# A minibinder for a Ciceribacter host attachment protein

The starting design is a 66-residue minibinder, two helices joined by a loop, set against a host attachment protein from Ciceribacter.

Target sequence: MSRIVIGRKAWVVVCDGGKALFLRNDGDADLVNLTVADHMGQHVEATRDLGVDQPGRAFSSAGTHRSAMGETDWHDQAETDFLKEIAEKVSELVEAHEIKALILVAPPRALGILRDALDGLPEGVIRAEVAKDMVKETVPEIEKHLASLE

Starting binder: DEEEEREDRREIRELKERIREEAPFGARYLGAKDQPKETREYIRYLMARLRELFRRRRERREARRQ

Folding the sequences together gives this model.
Amino acid sequence: MSRIVIGRKAWVVVCDGGKALFLRNDGDADLVNLTVADHMGQHVEATRDLGVDQPGRAFSSAGTHRSAMGETDWHDQAETDFLKEIAEKVSELVEAHEIKALILVAPPRALGILRDALDGLPEGVIRAEVAKDMVKETVPEIEKHLASLE
Amino acid sequence: DEEEEREDRREIRELKERIREEAPFGARYLGAKDQPKETREYIRYLMARLRELFRRRRERREARRQ
């Protein structure tokens, strides 16, 4: 059976290298009801685009892939930087006692980066890691997907 | 008690399905700004009802433990 328990008020962060959803369970462990508490990503970063559009033109590559070798290097770095920003936000929410229980949902490479960046979190905050890319799913689809694991 | 639990599950499921129909992307925090005002208000109403159902469910469970 599933080992992932999403308790009341537990947070679920669903992300990849270009988008993040910060979800919280406003239901209970039996009847999960994830609501959006915040989000990060290309479509909600219009203000950030303005703030970074002058330093070297790397800001626009976060959501679009190109096969050029130089663009691939910039894309990987931009994704890593974005994931570190996600980790900073998670750490802030934990320090503020907003997050007490967290489930991370991200592709394997992203999870590796997040795990390293979140190494300083108190033991027990991260309750589970799901190595899947769910960032393009709707919230109801994410709920069903997580419930179907195991 | 068993019938109350089953009725809670049914009502919650139906309400979540109604919300999904009105906001297929899951009523994300985008505020549904591209939808008519009436639709946004209806979604808020449905979400408020869902919140109330979970509150009442929680209260009944606490009462049974005491």

On the binder's first helix, R9 leans on target L31, while K16 hydrogen-bonds to the backbone of target V32 and pairs with target E143. In the loop, Y29 meets target H39. On the second helix, F54 covers target G27, L31 and N33, and R57 and R61 form salt bridges with target D28 and D30. Binder E5 and R58 lie near like charges, target D30 and R8 respectively.

All structures and binding effects here are computed estimates that experiments would have to confirm. Mutated positions are always the binder's, and each mutant is made from the running best, initially the starting design.

## The helices around target L31 and N33

The first mutant combines K to E at position 16 with F to I at position 54, and it scores below the starting design. No reliable binding mode emerges. Glutamate would bring a negative charge toward target E143, and isoleucine lacks the ring that covers target G27, L31 and N33, so either could be responsible.

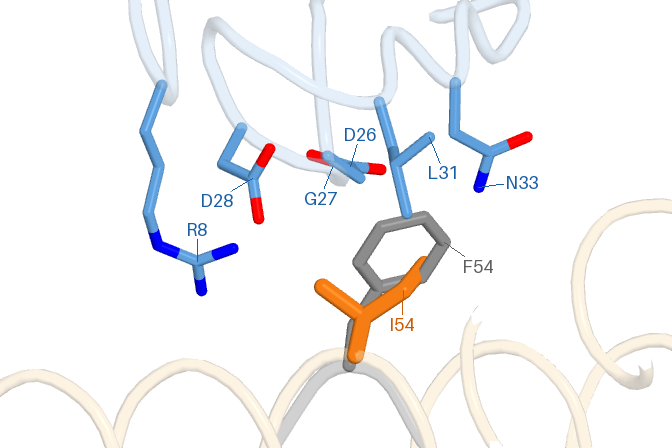
F to I at position 54, overlaid on the earlier pose near target G27, L31 and N33, with the old side chain gray, the new one orange and target residues blue. In every panel, a dashed line is a polar contact in that particular model; only those that persist from model to model count as bonds in the text.

With L to I at position 50 and F to L at position 54, predicted affinity decreases. The original L50 only grazes target N33, whereas F54 has a broad footprint. The mutant cannot be placed with confidence, hinting that greasiness alone does not replace the ring.

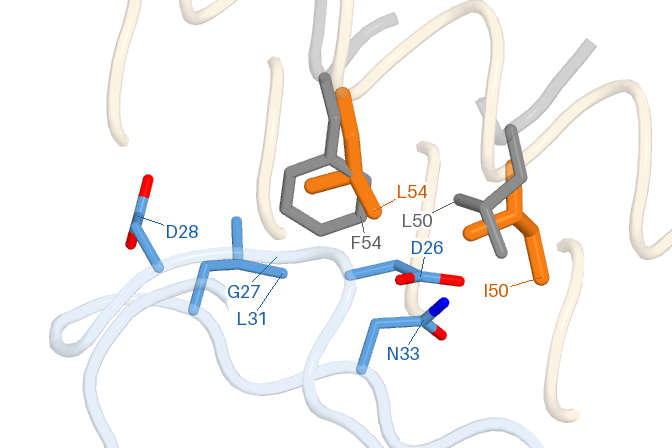
F to L at position 54 and L to I at position 50, beside target G27, L31 and N33.

Changing K to R at position 16 and R to H at position 20 makes predicted affinity rise sharply. The pose shifts: R16 keeps the salt bridge to target E143 but exchanges the V32 backbone bond for hydrogen bonding and packing with target N33. H20 rests on target P140, where R20 had no lasting partner, and binder E5 leaves the vicinity of target D30. Arginine's broad, flat tip and histidine's ring may both help. This mutant becomes the running best, and both mutations carry forward.

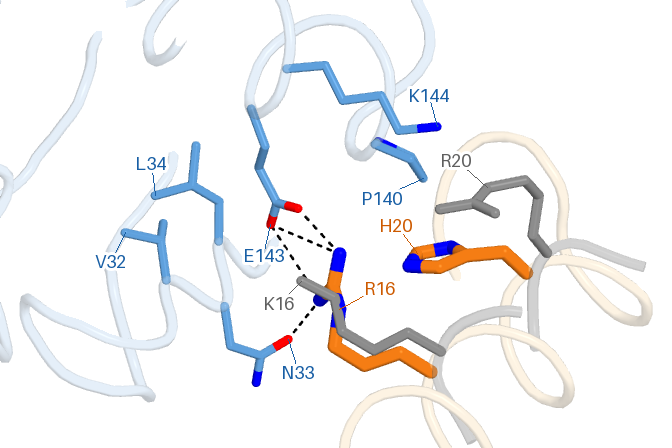
K to R at position 16 and R to H at position 20, with target N33, P140 and E143.

R to Q at position 9, together with L to A at position 50, is far inferior by the score. Q9 merely brushes target L31, and A50 loses the faint contact with target N33. Binder I12, M47 and R57 gain packing against target L31, T35 and D28 respectively, but this apparently fails to compensate for the shorter side chains.

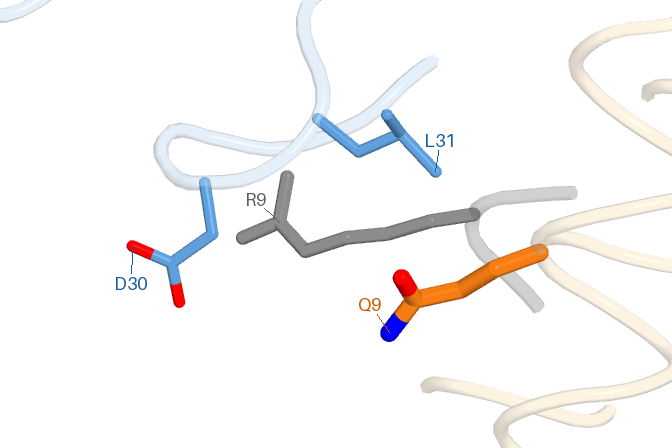
R to Q at position 9, next to target D30 and L31.

## The acidic loop at target D28 and D30

Predicted affinity falls steeply with I to M at position 12 and R to I at position 57. I12 is marginal to the interface, but R57 both pairs with target D28 and lies against L31. Isoleucine cannot supply that charge, a plausible reason why no dependable pose is found.

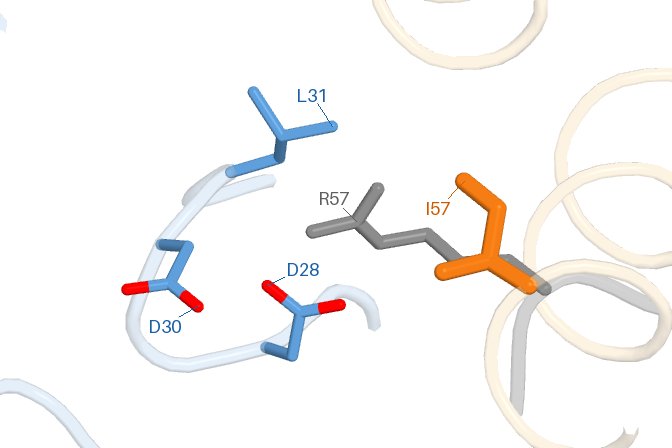
R to I at position 57, superimposed on the earlier pose by target D28, D30 and L31.

A mutant with R to Y at position 57 and R to P at position 61 underperforms badly in silico. Its placement is uncertain. It gives up the arginines that pair with target D28 and D30, and proline may also disrupt the helix.

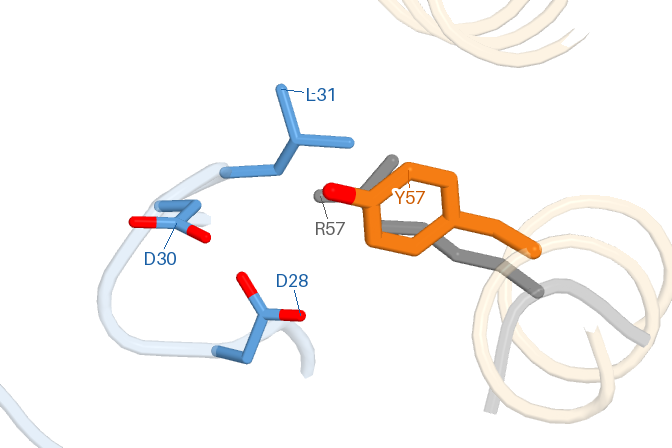
R to Y at position 57, alongside target D28, D30 and L31.

R to I at position 57 returns, now with R to Q at position 58, and the pair scores far below the running best. Glutamine should ease the repulsion between binder R58 and target R8, yet no convincing complex forms. Loss of R57 is common to this mutant and the previous two, suggesting that the acidic loop needs its positive charge.

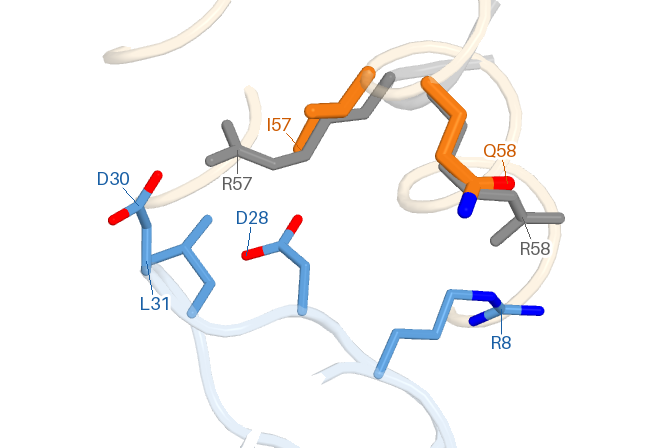
R to I at position 57 and R to Q at position 58, laid over the earlier pose near target R8, D28 and D30.

## The patch at target P140 and E143, and neighboring contacts

For R to E at position 16 plus H to Y at position 20, predicted affinity decreases greatly. The binder adopts a different pose, away from its contacts with target N33, P140 and E143. E16 now touches target V5 and bonds to the G7 backbone, while Y20 bonds to the V5 backbone and meets target R127. Repulsion from target E143 may drive the move.

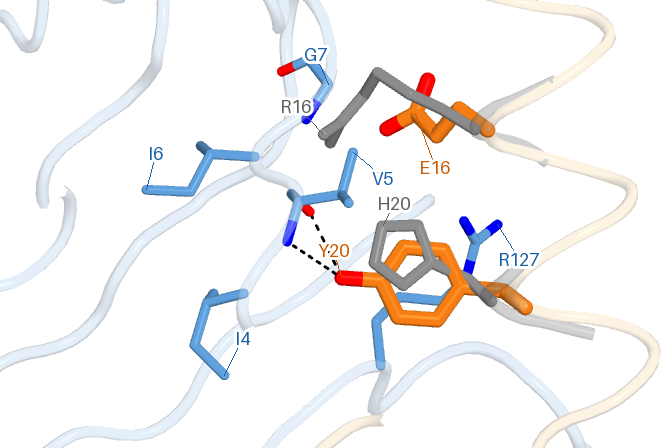
R to E at position 16 and H to Y at position 20, with the old binder laid onto the new pose near target V5, G7 and R127.

H to M at position 20 and L to F at position 50 together score far below the running best. The model yields no trustworthy arrangement. Methionine removes the ring resting on target P140, and phenylalanine might crowd the area near target N33, but these effects cannot be separated.

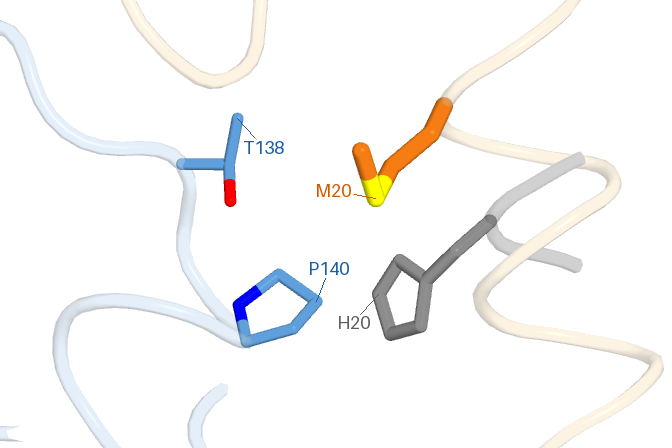
H to M at position 20, close to target T138 and P140.

The next mutant, R to Q at position 16 with Y to F at position 29, is much inferior by the score. Q16 still hydrogen-bonds to target N33 but loses the packing there and the salt bridge to E143. F29 keeps tyrosine's contact with target V36 but not with H39. Although binder H20 gains target T138, the lost charge pairing probably matters more.

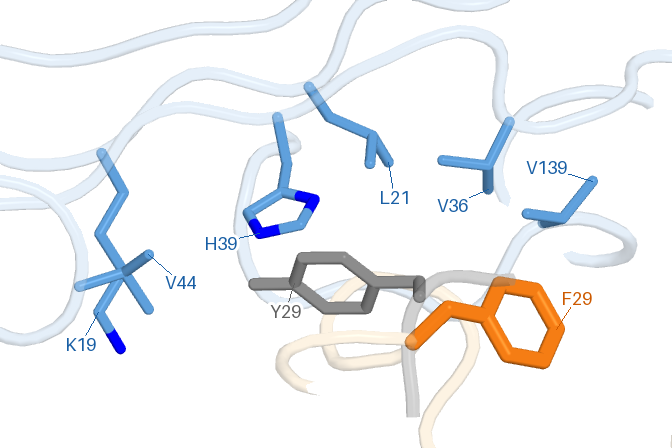
Y to F at position 29, among target L21, V36 and H39.

Predicted affinity falls a long way with R to Y at position 9 and F to E at position 54. Both original residues lie against target L31, and the mutant has no well-defined pose. Glutamate seems poorly suited to a spot between that leucine and the target's acidic loop residues.

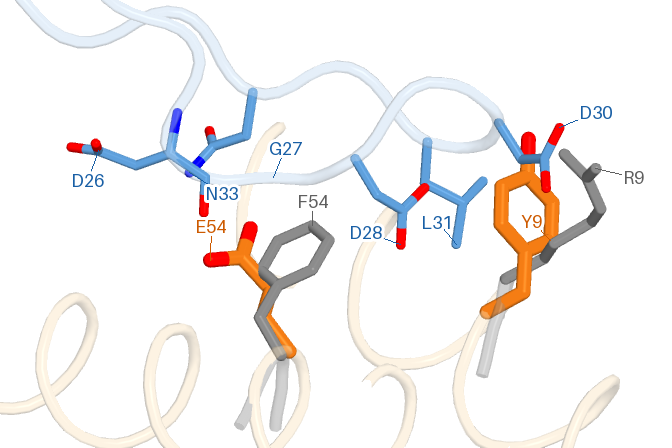
F to E at position 54 and R to Y at position 9, overlaid on the earlier pose around target D28, D30 and L31.

H to I at position 20, paired with Y to E at position 29, underperforms in silico. I20 preserves the contact with target P140, but E29 only skims target V36 and misses H39. The pose shifts, and binder R16 no longer nestles against target N33. Losing the loop's aromatic surface may loosen the fit.

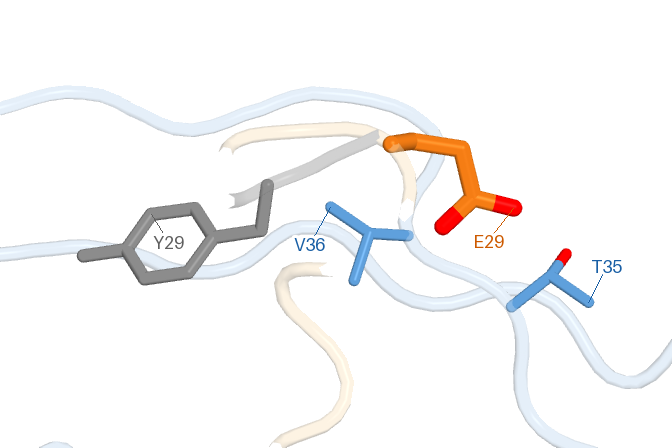
Y to E at position 29 near target T35 and V36, with the old binder superimposed on the new pose.

Combining R to E at position 16 with Y to F at position 29 causes a large decrease in predicted affinity. The binder finds no credible placement. F29 permitted one alongside Q16, so suspicion falls on the acid that replaces the partner of target E143.

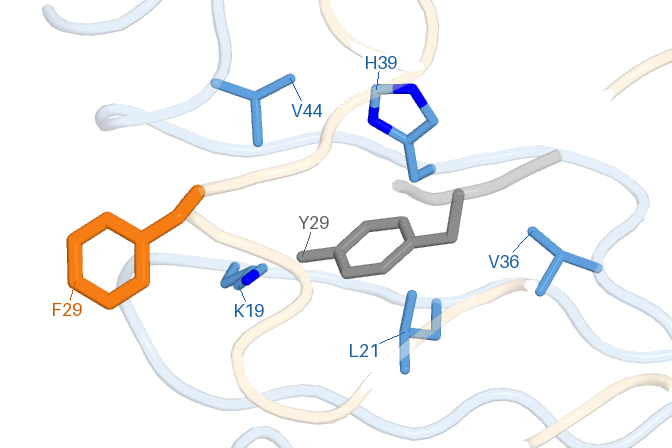
Y to F at position 29, laid over the earlier pose beside target V36 and H39.

A mutant carrying Y to F at position 29 and F to R at position 54 scores far below the running best. Its pose is unresolved. Arginine might seem suited to the acidic loop, but it probably cannot reproduce the ring's fit over target G27, L31 and N33. F29 may contribute too.

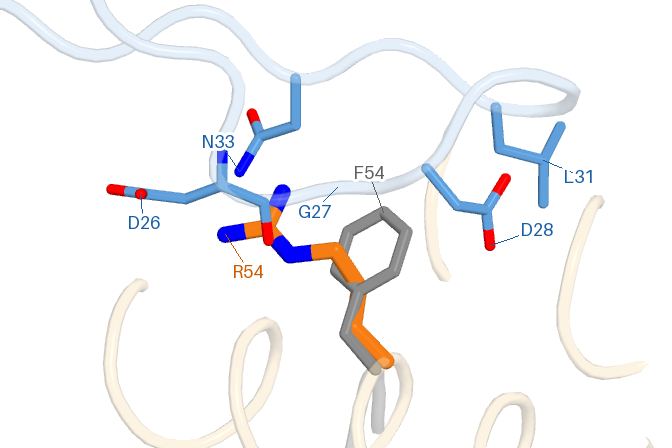
F to R at position 54, placed on the earlier pose by target G27, L31 and N33.

With R to M at position 16 and H to Y at position 20, predicted affinity is about unchanged. M16 lies against target N33 without arginine's hydrogen bond or salt bridge. Y20, however, spreads across target V139, P140 and E143 and hydrogen-bonds to E143, while binder I12 gains target L31. Tyrosine may be taking over the link to E143. The running best keeps R16 and H20.

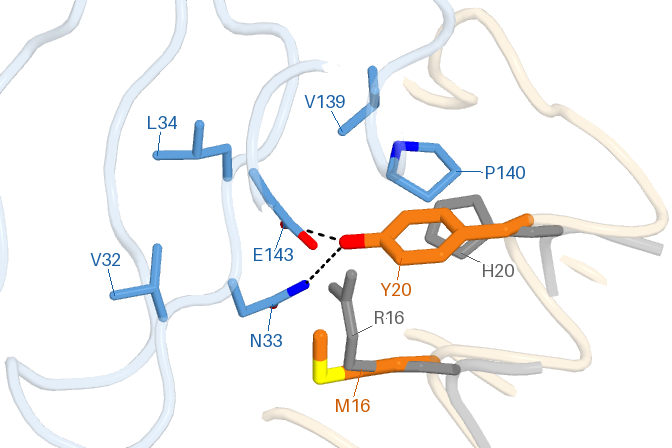
H to Y at position 20 and R to M at position 16, facing target N33, V139, P140 and E143.

## The surface around target L31 and V36, and its margins

R to W at position 9 with R to F at position 28 is inferior by the score. W9 contacts target L31 as arginine did, and F28 meets target K19, whereas binder R28 only brushed target V36. These contacts offer no clear explanation for the decline.

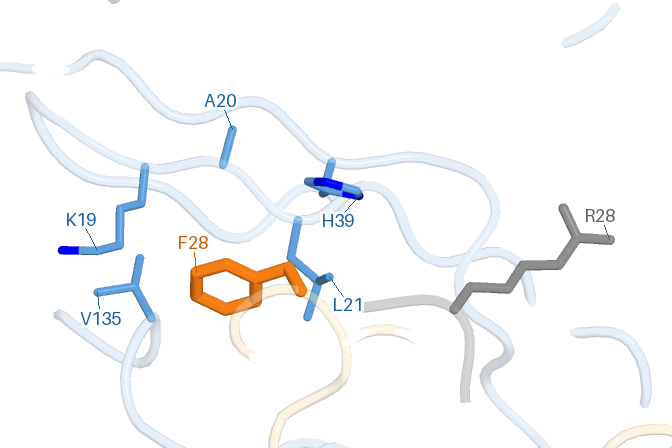
R to F at position 28 near target K19, L21 and H39, with the old binder laid onto the new pose.

R to K at position 51 with F to Y at position 54 outperforms the running best in silico. Neither residue at position 51 holds a target contact. Y54 retains the ring's footprint, extends it to target D28 and hydrogen-bonds to the L31 backbone. Binder I12 and F25 also gain target L31 and E137 respectively. The added hydroxyl is the likeliest cause, though it is not tested alone. Both mutations enter the new running best.

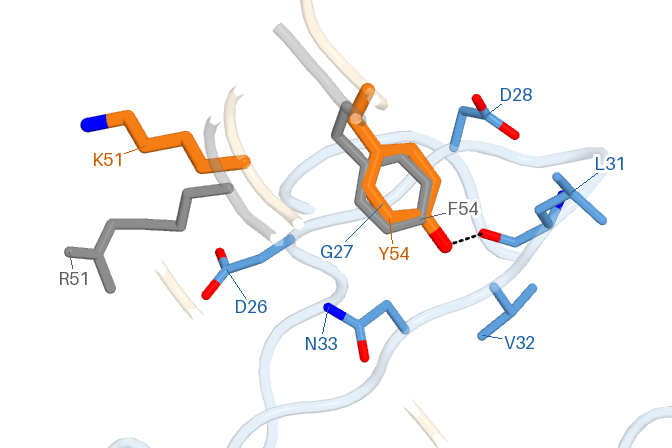
F to Y at position 54 and R to K at position 51, with target G27, D28, L31 and N33.

After R to K at position 9 and R to Q at position 16, predicted affinity falls markedly. K9 still leans on target L31. Q16 hydrogen-bonds to target N33 and the V32 backbone, but the N33 packing and E143 salt bridge are gone. As with the earlier Q16 mutant, neutral hydrogen bonds appear insufficient when the link to E143 is missing.

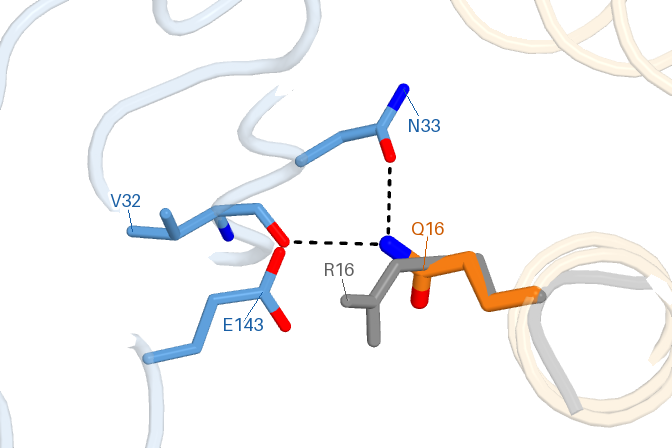
R to Q at position 16, beside target V32, N33 and E143.

Q to F at position 35 and L to A at position 46 together increase predicted affinity. Neither position engages the target persistently, before or after. Binder R28 gains target A37, while I12 loses target L31 and R57 loses a salt bridge to target D30. The contacts do not explain the gain, which might reflect how the binder supports its loop. Both mutations are kept.

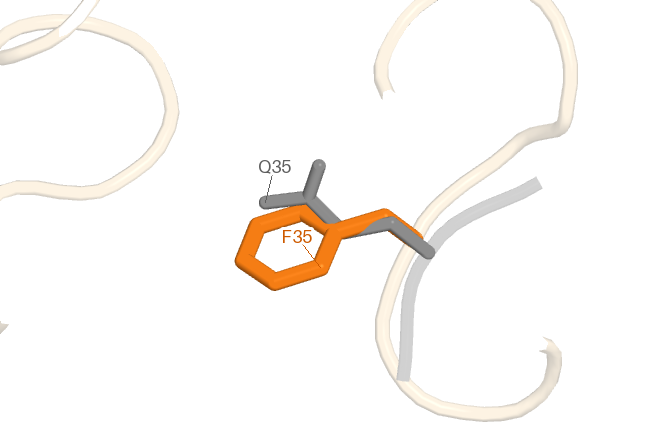
Q to F at position 35, with no target residue near enough to draw.

## What the target wants

That last mutant is the overall best, scoring far above the start with a confidently predicted interface. It carries R16, H20, F35, A46, K51 and Y54.

Final binder: DEEEEREDRREIRELRERIHEEAPFGARYLGAKDFPKETREYIRYAMARLKELYRRRRERREARRQ

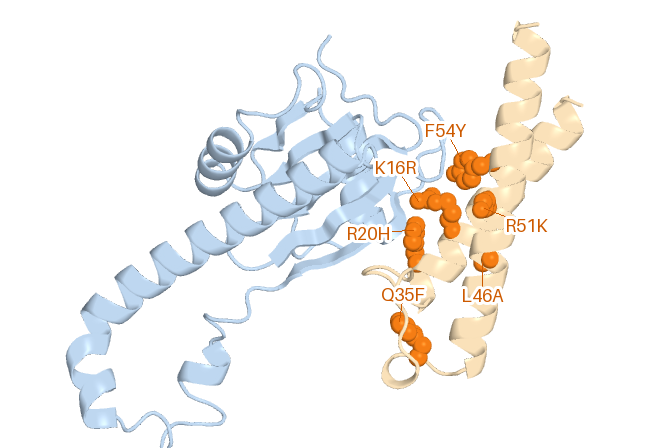
The final complex, with the target pale blue, the binder pale orange and side chains that differ from the start as orange spheres.

Every mutant pairs two mutations, so preferences at single positions are inferences. The predictions favor an aromatic ring at binder position 54 over target G27, L31 and N33, preferably tyrosine, which also bonds to the backbone. They favor arginines at positions 57 and 61 beside the acidic loop, both pairing with target D28 in the final model, and arginine at position 9 against target L31.

At the other patch, they favor binder R16 spanning target N33 and E143, with H20 on target P140. M16 with Y20 is a comparable alternative that also reaches E143. In the binder's loop, Y29 and R28 cover target V36, while P24 and F25 lie along target T138, with P24 making a backbone hydrogen bond to target V139.

The predictions argue against glutamate or glutamine at position 16, aliphatic or charged replacements at position 54, and the loss of R57 or Y29.